The target is a phage tail protein, possibly a single domain of it.

Target sequence: MGIARYEETQVYTLGFTTSAYGDTVTTKTLKFESKAEIKEVKNDLRITDKYRVYTGLINFVFNFTPYTRDMYDNQNLYSIVWRNHDWRIDSAIESNDRMKVTFLCYHNDPSTQV

The starting design, a helical minibinder of 66 residues: SPEILDYNIMMMLAAEFPPAQRAKLRARFSRFRAYLRANGIKNARDVEKDGNEERTKAFLRQLLAQ

Backbone model:
Amino acid sequence: MGIARYEETQVYTLGFTTSAYGDTVTTKTLKFESKAEIKEVKNDLRITDKYRVYTGLINFVFNFTPYTRDMYDNQNLYSIVWRNHDWRIDSAIESNDRMKVTFLCYHNDPSTQV
Amino acid sequence: SPEILDYNIMMMLAAEFPPAQRAKLRARFSRFRAYLRANGIKNARDVEKDGNEERTKAFLRQLLAQ
């Protein structure tokens, strides 16, 4: 049995404001830090063609806590920072024993990042 | 892993503390784990029960004062 890959992450909440010129400005505020298991999603040509806007796909596995429960319930309001990239949540699955939550996350090109 | 869970419970509860204080708590993680065992806290749901969150945060402040 191999050792699971656990790494530090920082979870931010996203805020949206309007600039003086009417543009939407995205801000982020650190909510908490957590170790998460990192599971890379294998890409093939079929997947990369369907998800061309995404630069990568990662499953982040977190312990189920009040904070990650809020992330599960409010996925569009959070980003996960790992390896100097802002990862946005595409979907989430709670484990059957309700001890873990897995977020399938994507990293957009730099023009779409906060 | 039970160690990773305990760590993440600590960091969830410590989210309100400044970075320097969080670093001190990381250094004192083994004492936090002993507190969890002594108080029957096995997961994040246990932290939400019967005022455990407030008592556990109070313990974290005691660790910081040492």

The site spans strands carrying target Y6, E8, F32 to K35, N63 and K100, together with nearby loop and helix residues, including T65 to Y67, R69 and M99. The binder's first helix lies across this surface, its second reaches target E33, and its third sits near target T65. Every structure and every effect on binding described here is predicted by computation, not measured. Each candidate adds one mutation to the working design, the best found up to that point.

## Candidate 1: M11F

M11F puts an aromatic ring in place of a first-helix methionine that rests against target E33. The candidate is predicted to bind far more weakly, and M11 stays. No reliable bound arrangement emerges, perhaps because a rigid ring cannot fit where the flexible methionine does.

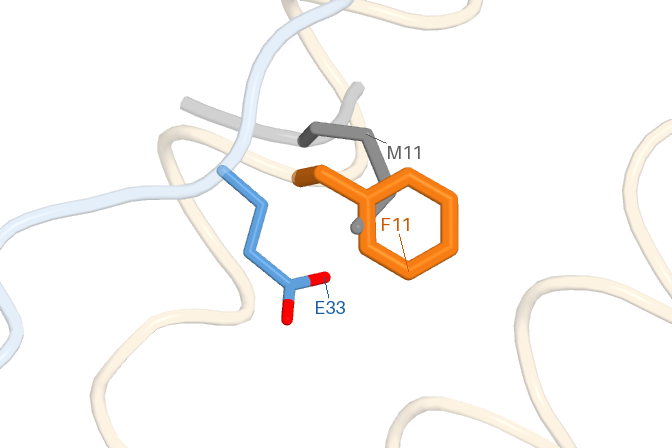
M11F beside target E33, with the old side chain in gray, the new one in orange and target residues in blue. In every panel, a dashed line is a polar contact in that particular model; only those that persist from model to model count as bonds in the text.

## Candidate 2: I4S

Near the start of the first helix, binder I4 lies against target Y6 and K35; I4S makes it small and polar. Predicted binding is much weaker, and the binder cannot be placed with confidence. Serine probably offers too little nonpolar surface to the tyrosine ring and the lysine's hydrocarbon chain.

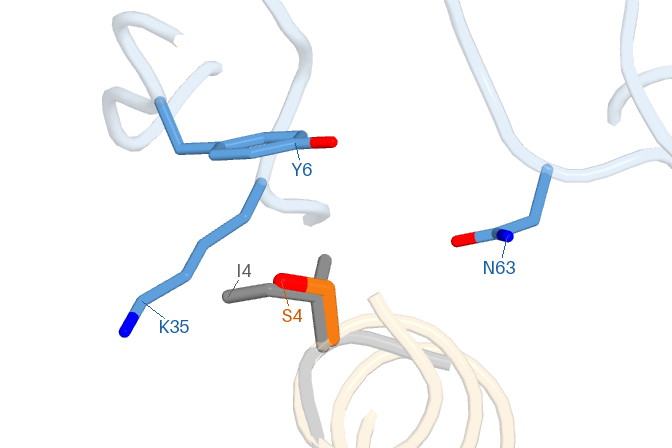
I4S laid onto the earlier design's pose, with target Y6, K35 and N63.

## Candidate 3: R22K

R22K exchanges one positive residue for another in the second helix, where the arginine forms a salt bridge with target E33. This candidate is predicted to bind more tightly and becomes the working design. Lysine makes the same bridge, so the contacts do not explain the gain.

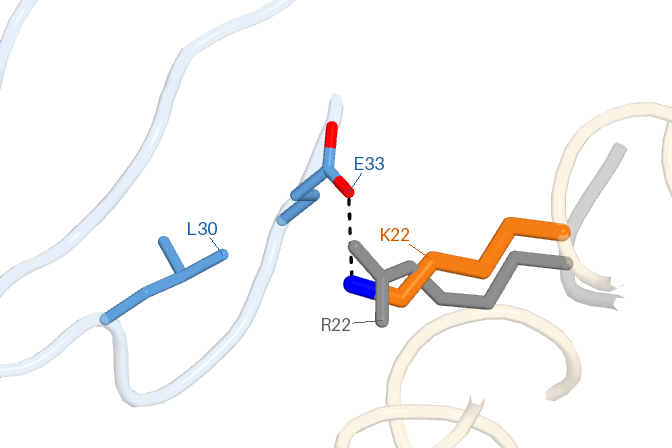
R22K with target L30 and E33.

## Candidate 4: L5D

Binder L5, in the first helix, touches target N63, and L5D replaces it with an acid. The modelled binding tightens, so D5 is carried forward alongside K22. The aspartate hydrogen-bonds to N63 and forms a salt bridge with target K100, which suggests that it suits this polar patch better than leucine. Elsewhere, binder N43 gains contact with target M99, while binder M12 loses contact with target P66.

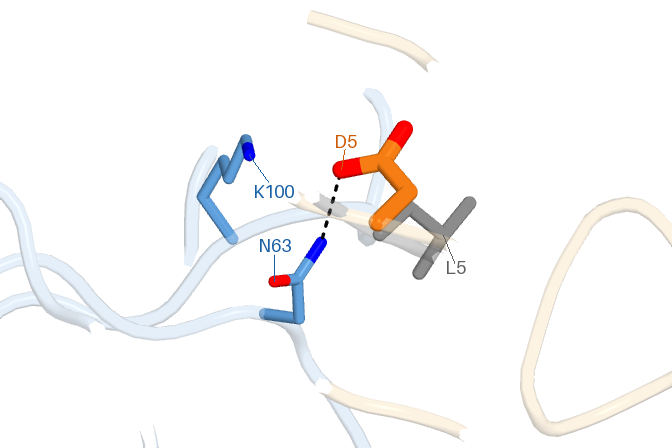
L5D with target N63 and K100.

## Candidate 5: M12K

M12K introduces a positive charge where the first helix meets target T65 and Y67. The result is predicted to bind far more weakly than the working design. The binder adopts a different pose, in which the lysine finds no lasting partner on the target. The cost of burying a charge against these residues is a plausible cause.

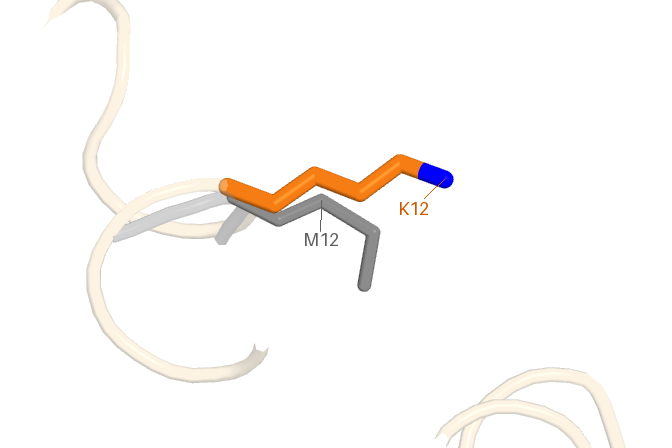
M12K with the old binder laid onto the new pose and no target residue near enough to draw.

## Candidate 6: R26E

In the working design, R26 of the second helix forms salt bridges with target E8 and E33. R26E reverses its charge. Binding is predicted to be far weaker, with no dependable placement of the binder. A glutamate here would be expected to repel the acids that arginine attracts.

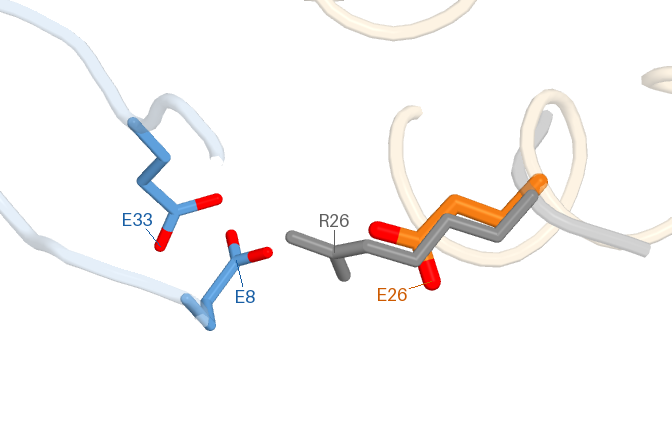
R26E with target E8 and E33.

## Candidate 7: Y7W

Y7W enlarges a first-helix aromatic residue that hydrogen-bonds to target E8 and lies against both E8 and K35. The candidate is predicted to bind more weakly, so Y7 is retained. Tryptophan keeps the hydrogen bond and the K35 contact but no longer rests on E8, and binder R26 loses its bridge to E8. The larger ring may disturb the arrangement around that glutamate.

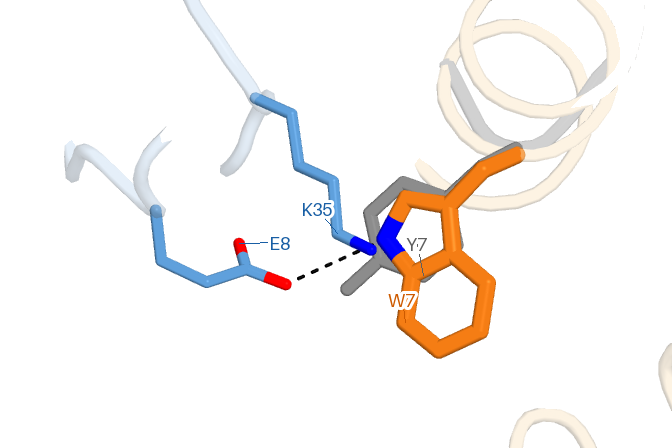
Y7W with target E8 and K35.

## Candidate 8: I4Y

I4Y substitutes a large aromatic side chain for the isoleucine beside target Y6 and K35. Predicted binding weakens sharply. Tyrosine touches the same residues, so the contacts leave the loss unexplained, although the compact, branched shape of isoleucine may fit them better.

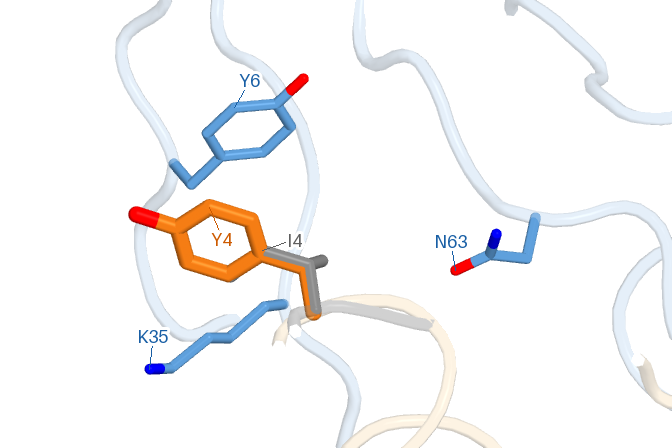
I4Y with target Y6, K35 and N63.

## Candidate 9: L13Q

Binder L13 belongs to the first helix but makes no consistent contact with the target. With the polar mutation L13Q, the design is predicted to bind much more weakly. Glutamine does not engage the target either, and binder M12 gains a contact with target F32. Neither observation accounts for the loss; the leucine may support the binder's own fold.

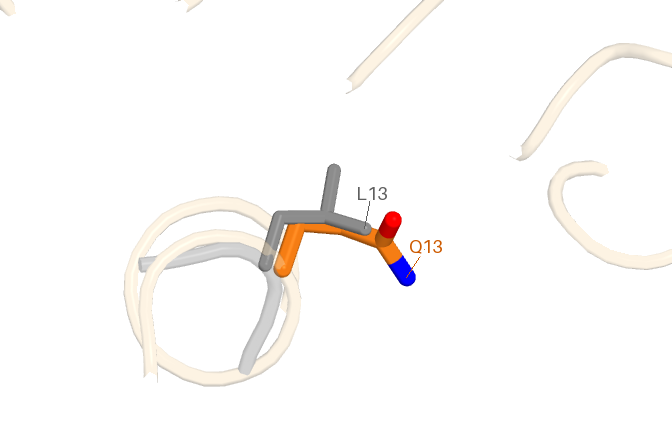
L13Q, with no target residue close enough to be shown.

## Candidate 10: A44L

A44L adds bulk to the third helix, where alanine sits against target T65. The prediction is for weaker binding, and A44 remains. Leucine reaches target P66 as well as T65, but binder N43 loses contact with target M99. The larger side chain may push the neighbouring binder loop away.

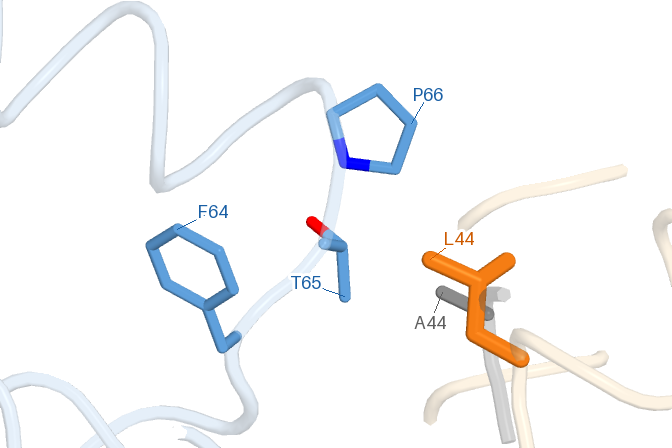
A44L with target F64, T65 and P66.

## Candidate 11: K22R

K22R restores the original arginine in place of the lysine paired with target E33, now with binder D5 present. The reverted design is predicted to bind more weakly, so K22 is kept. The salt bridge persists and again offers no explanation, but the preference for lysine holds with either leucine or aspartate at binder position 5.

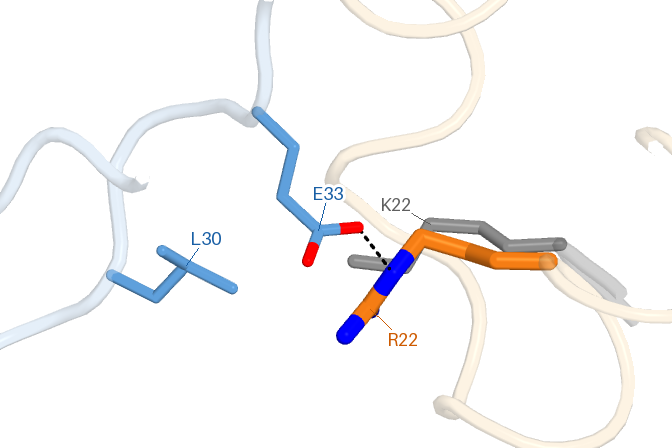
K22R with target L30 and E33.

## Candidate 12: M11R

M11R places a positive side chain where methionine touches the acidic target residue E33. Much weaker binding is predicted, and the complex has no well-defined arrangement. Taken with M11F, this suggests that the space favors a slim, flexible, nonpolar chain, and that a nearby opposite charge is not enough to compensate.

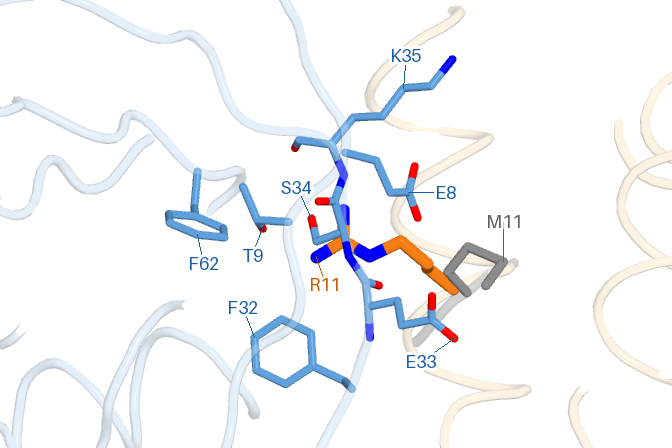
M11R laid onto the earlier design's pose, with target residues including E8, F32, E33, S34 and K35.

## Candidate 13: M12E

M12E makes the side chain against target T65 and Y67 acidic. This candidate is predicted to bind more weakly, and M12 is retained. Glutamate preserves both contacts and adds a hydrogen bond to T65, but binder N8 loses its hydrogen bond to target N63. Since either charge is unfavorable, lysine more so, this patch seems to prefer a neutral, nonpolar partner.

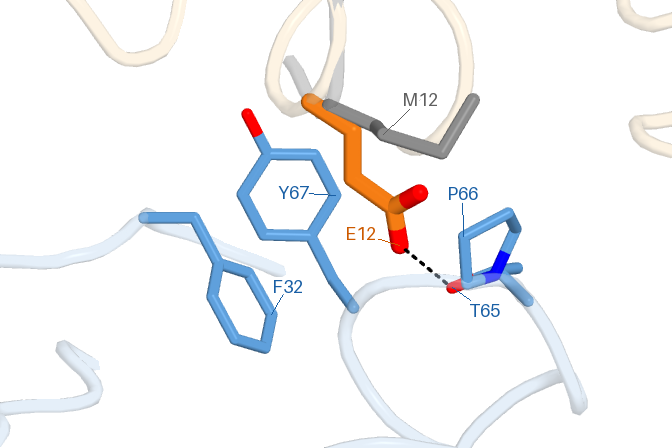
M12E with target F32, T65, P66 and Y67.

## Candidate 14: N8L

Binder N8, in the middle of the first helix, nestles against target S34 and K35 and hydrogen-bonds to S34, N63 and the backbone of K35. N8L substitutes a nonpolar residue of similar size. Predicted binding becomes far weaker, and the binder's position is uncertain. Leucine's side chain cannot form these hydrogen bonds, which probably help to align the helix on the target.

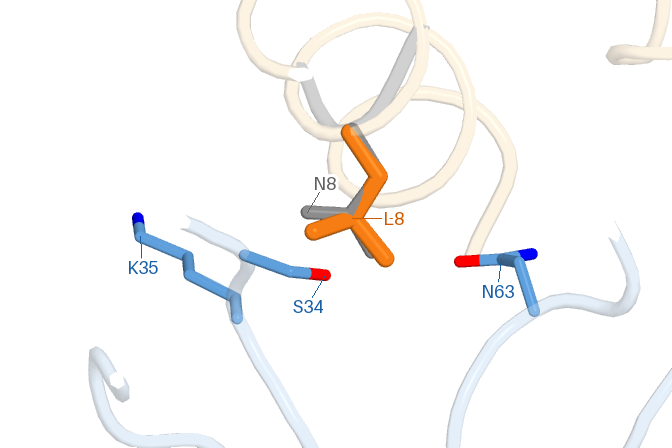
N8L laid onto the earlier design's pose, with target S34, K35 and N63.

## Candidate 15: R26Q

R26Q replaces the arginine bridging target E8 and E33 with a neutral, polar residue. The candidate is predicted to bind far more weakly. Glutamine holds no persistent contact with the target, suggesting that polarity alone cannot stand in for arginine's charge and reach.

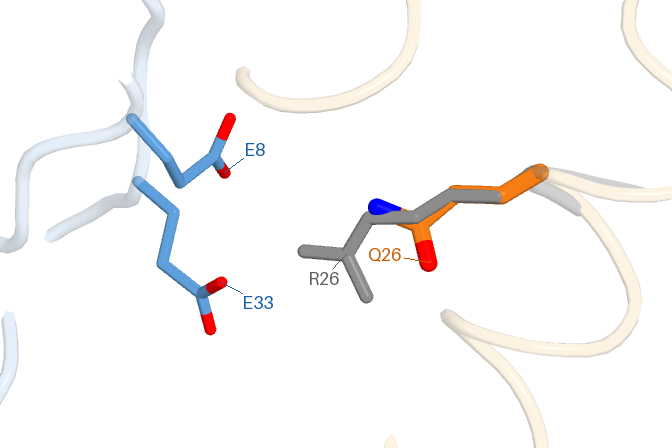
R26Q with target E8 and E33.

## Candidate 16: R26Y

R26Y offers an aromatic ring and a hydroxyl group in place of the same arginine, the partner of target E8 and E33. Here too the computed binding is much weaker, and R26 stays. Tyrosine does not settle against the target, and binder N8 no longer rests against target S34. All the replacements tried at position 26 remove the positive charge, the likeliest common cause of their losses.

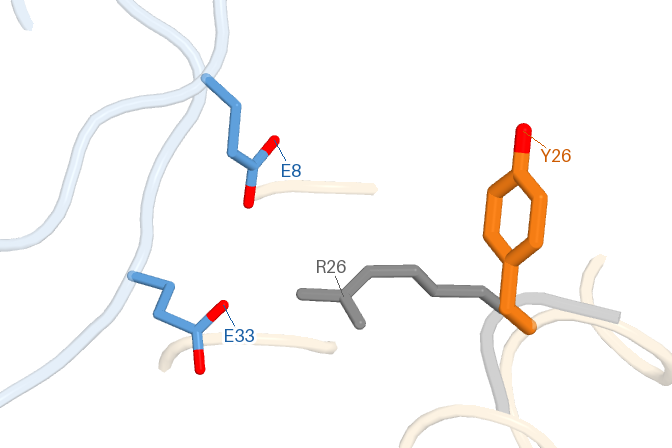
R26Y with target E8 and E33.

## The resulting design and what the target favors

The best design overall is candidate 4, which carries L5D and R22K. It is predicted to bind far more tightly than the starting design, and its interface is modelled with confidence.

Final sequence: SPEIDDYNIMMMLAAEFPPAQKAKLRARFSRFRAYLRANGIKNARDVEKDGNEERTKAFLRQLLAQ

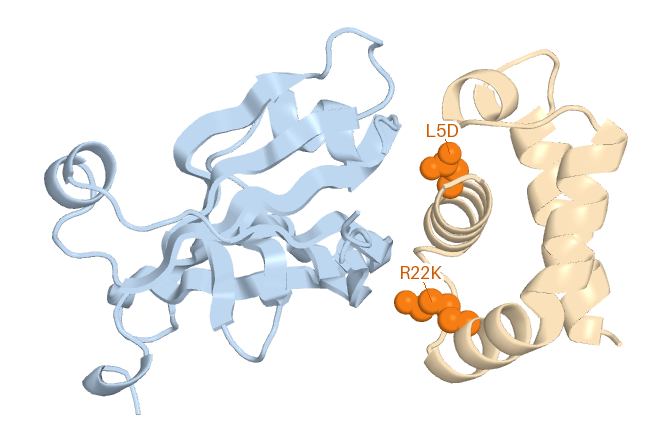
The whole final complex, with the target in pale blue, the binder in pale orange and the side chains changed by L5D and R22K as orange spheres.

The predictions favor a first helix that matches nonpolar and polar patches residue by residue. Its nonpolar contacts come from a branched I4 against target Y6 and K35, a flexible M11 along target E33, and an uncharged M12 against target T65 and Y67. Its polar contacts come from Y7 at target E8, from N8 at target S34, N63 and the K35 backbone, and from an acidic D5 at target N63 and K100.

From the second helix, the predictions favor positive charge facing the target's glutamates: lysine at position 22 for E33, and arginine at position 26 for both E8 and E33. Around these contacts, binder A15 meets target F32 and Y67, binder N43 meets target M99, and a small residue at binder position 44 suits target T65. Binder L13 is also worth keeping, although it lies outside the interface.

The changes to avoid, on these predictions, are bulkier residues at binder positions 4, 7, 11 and 44, a small polar residue at 4, charge at 12, polarity at 13, and loss of the hydrogen bonds at 8 or the positive charge at 26. An added contact does not by itself mean tighter predicted binding: A44L and M12E each gain one, lose another elsewhere, and are predicted to bind more weakly.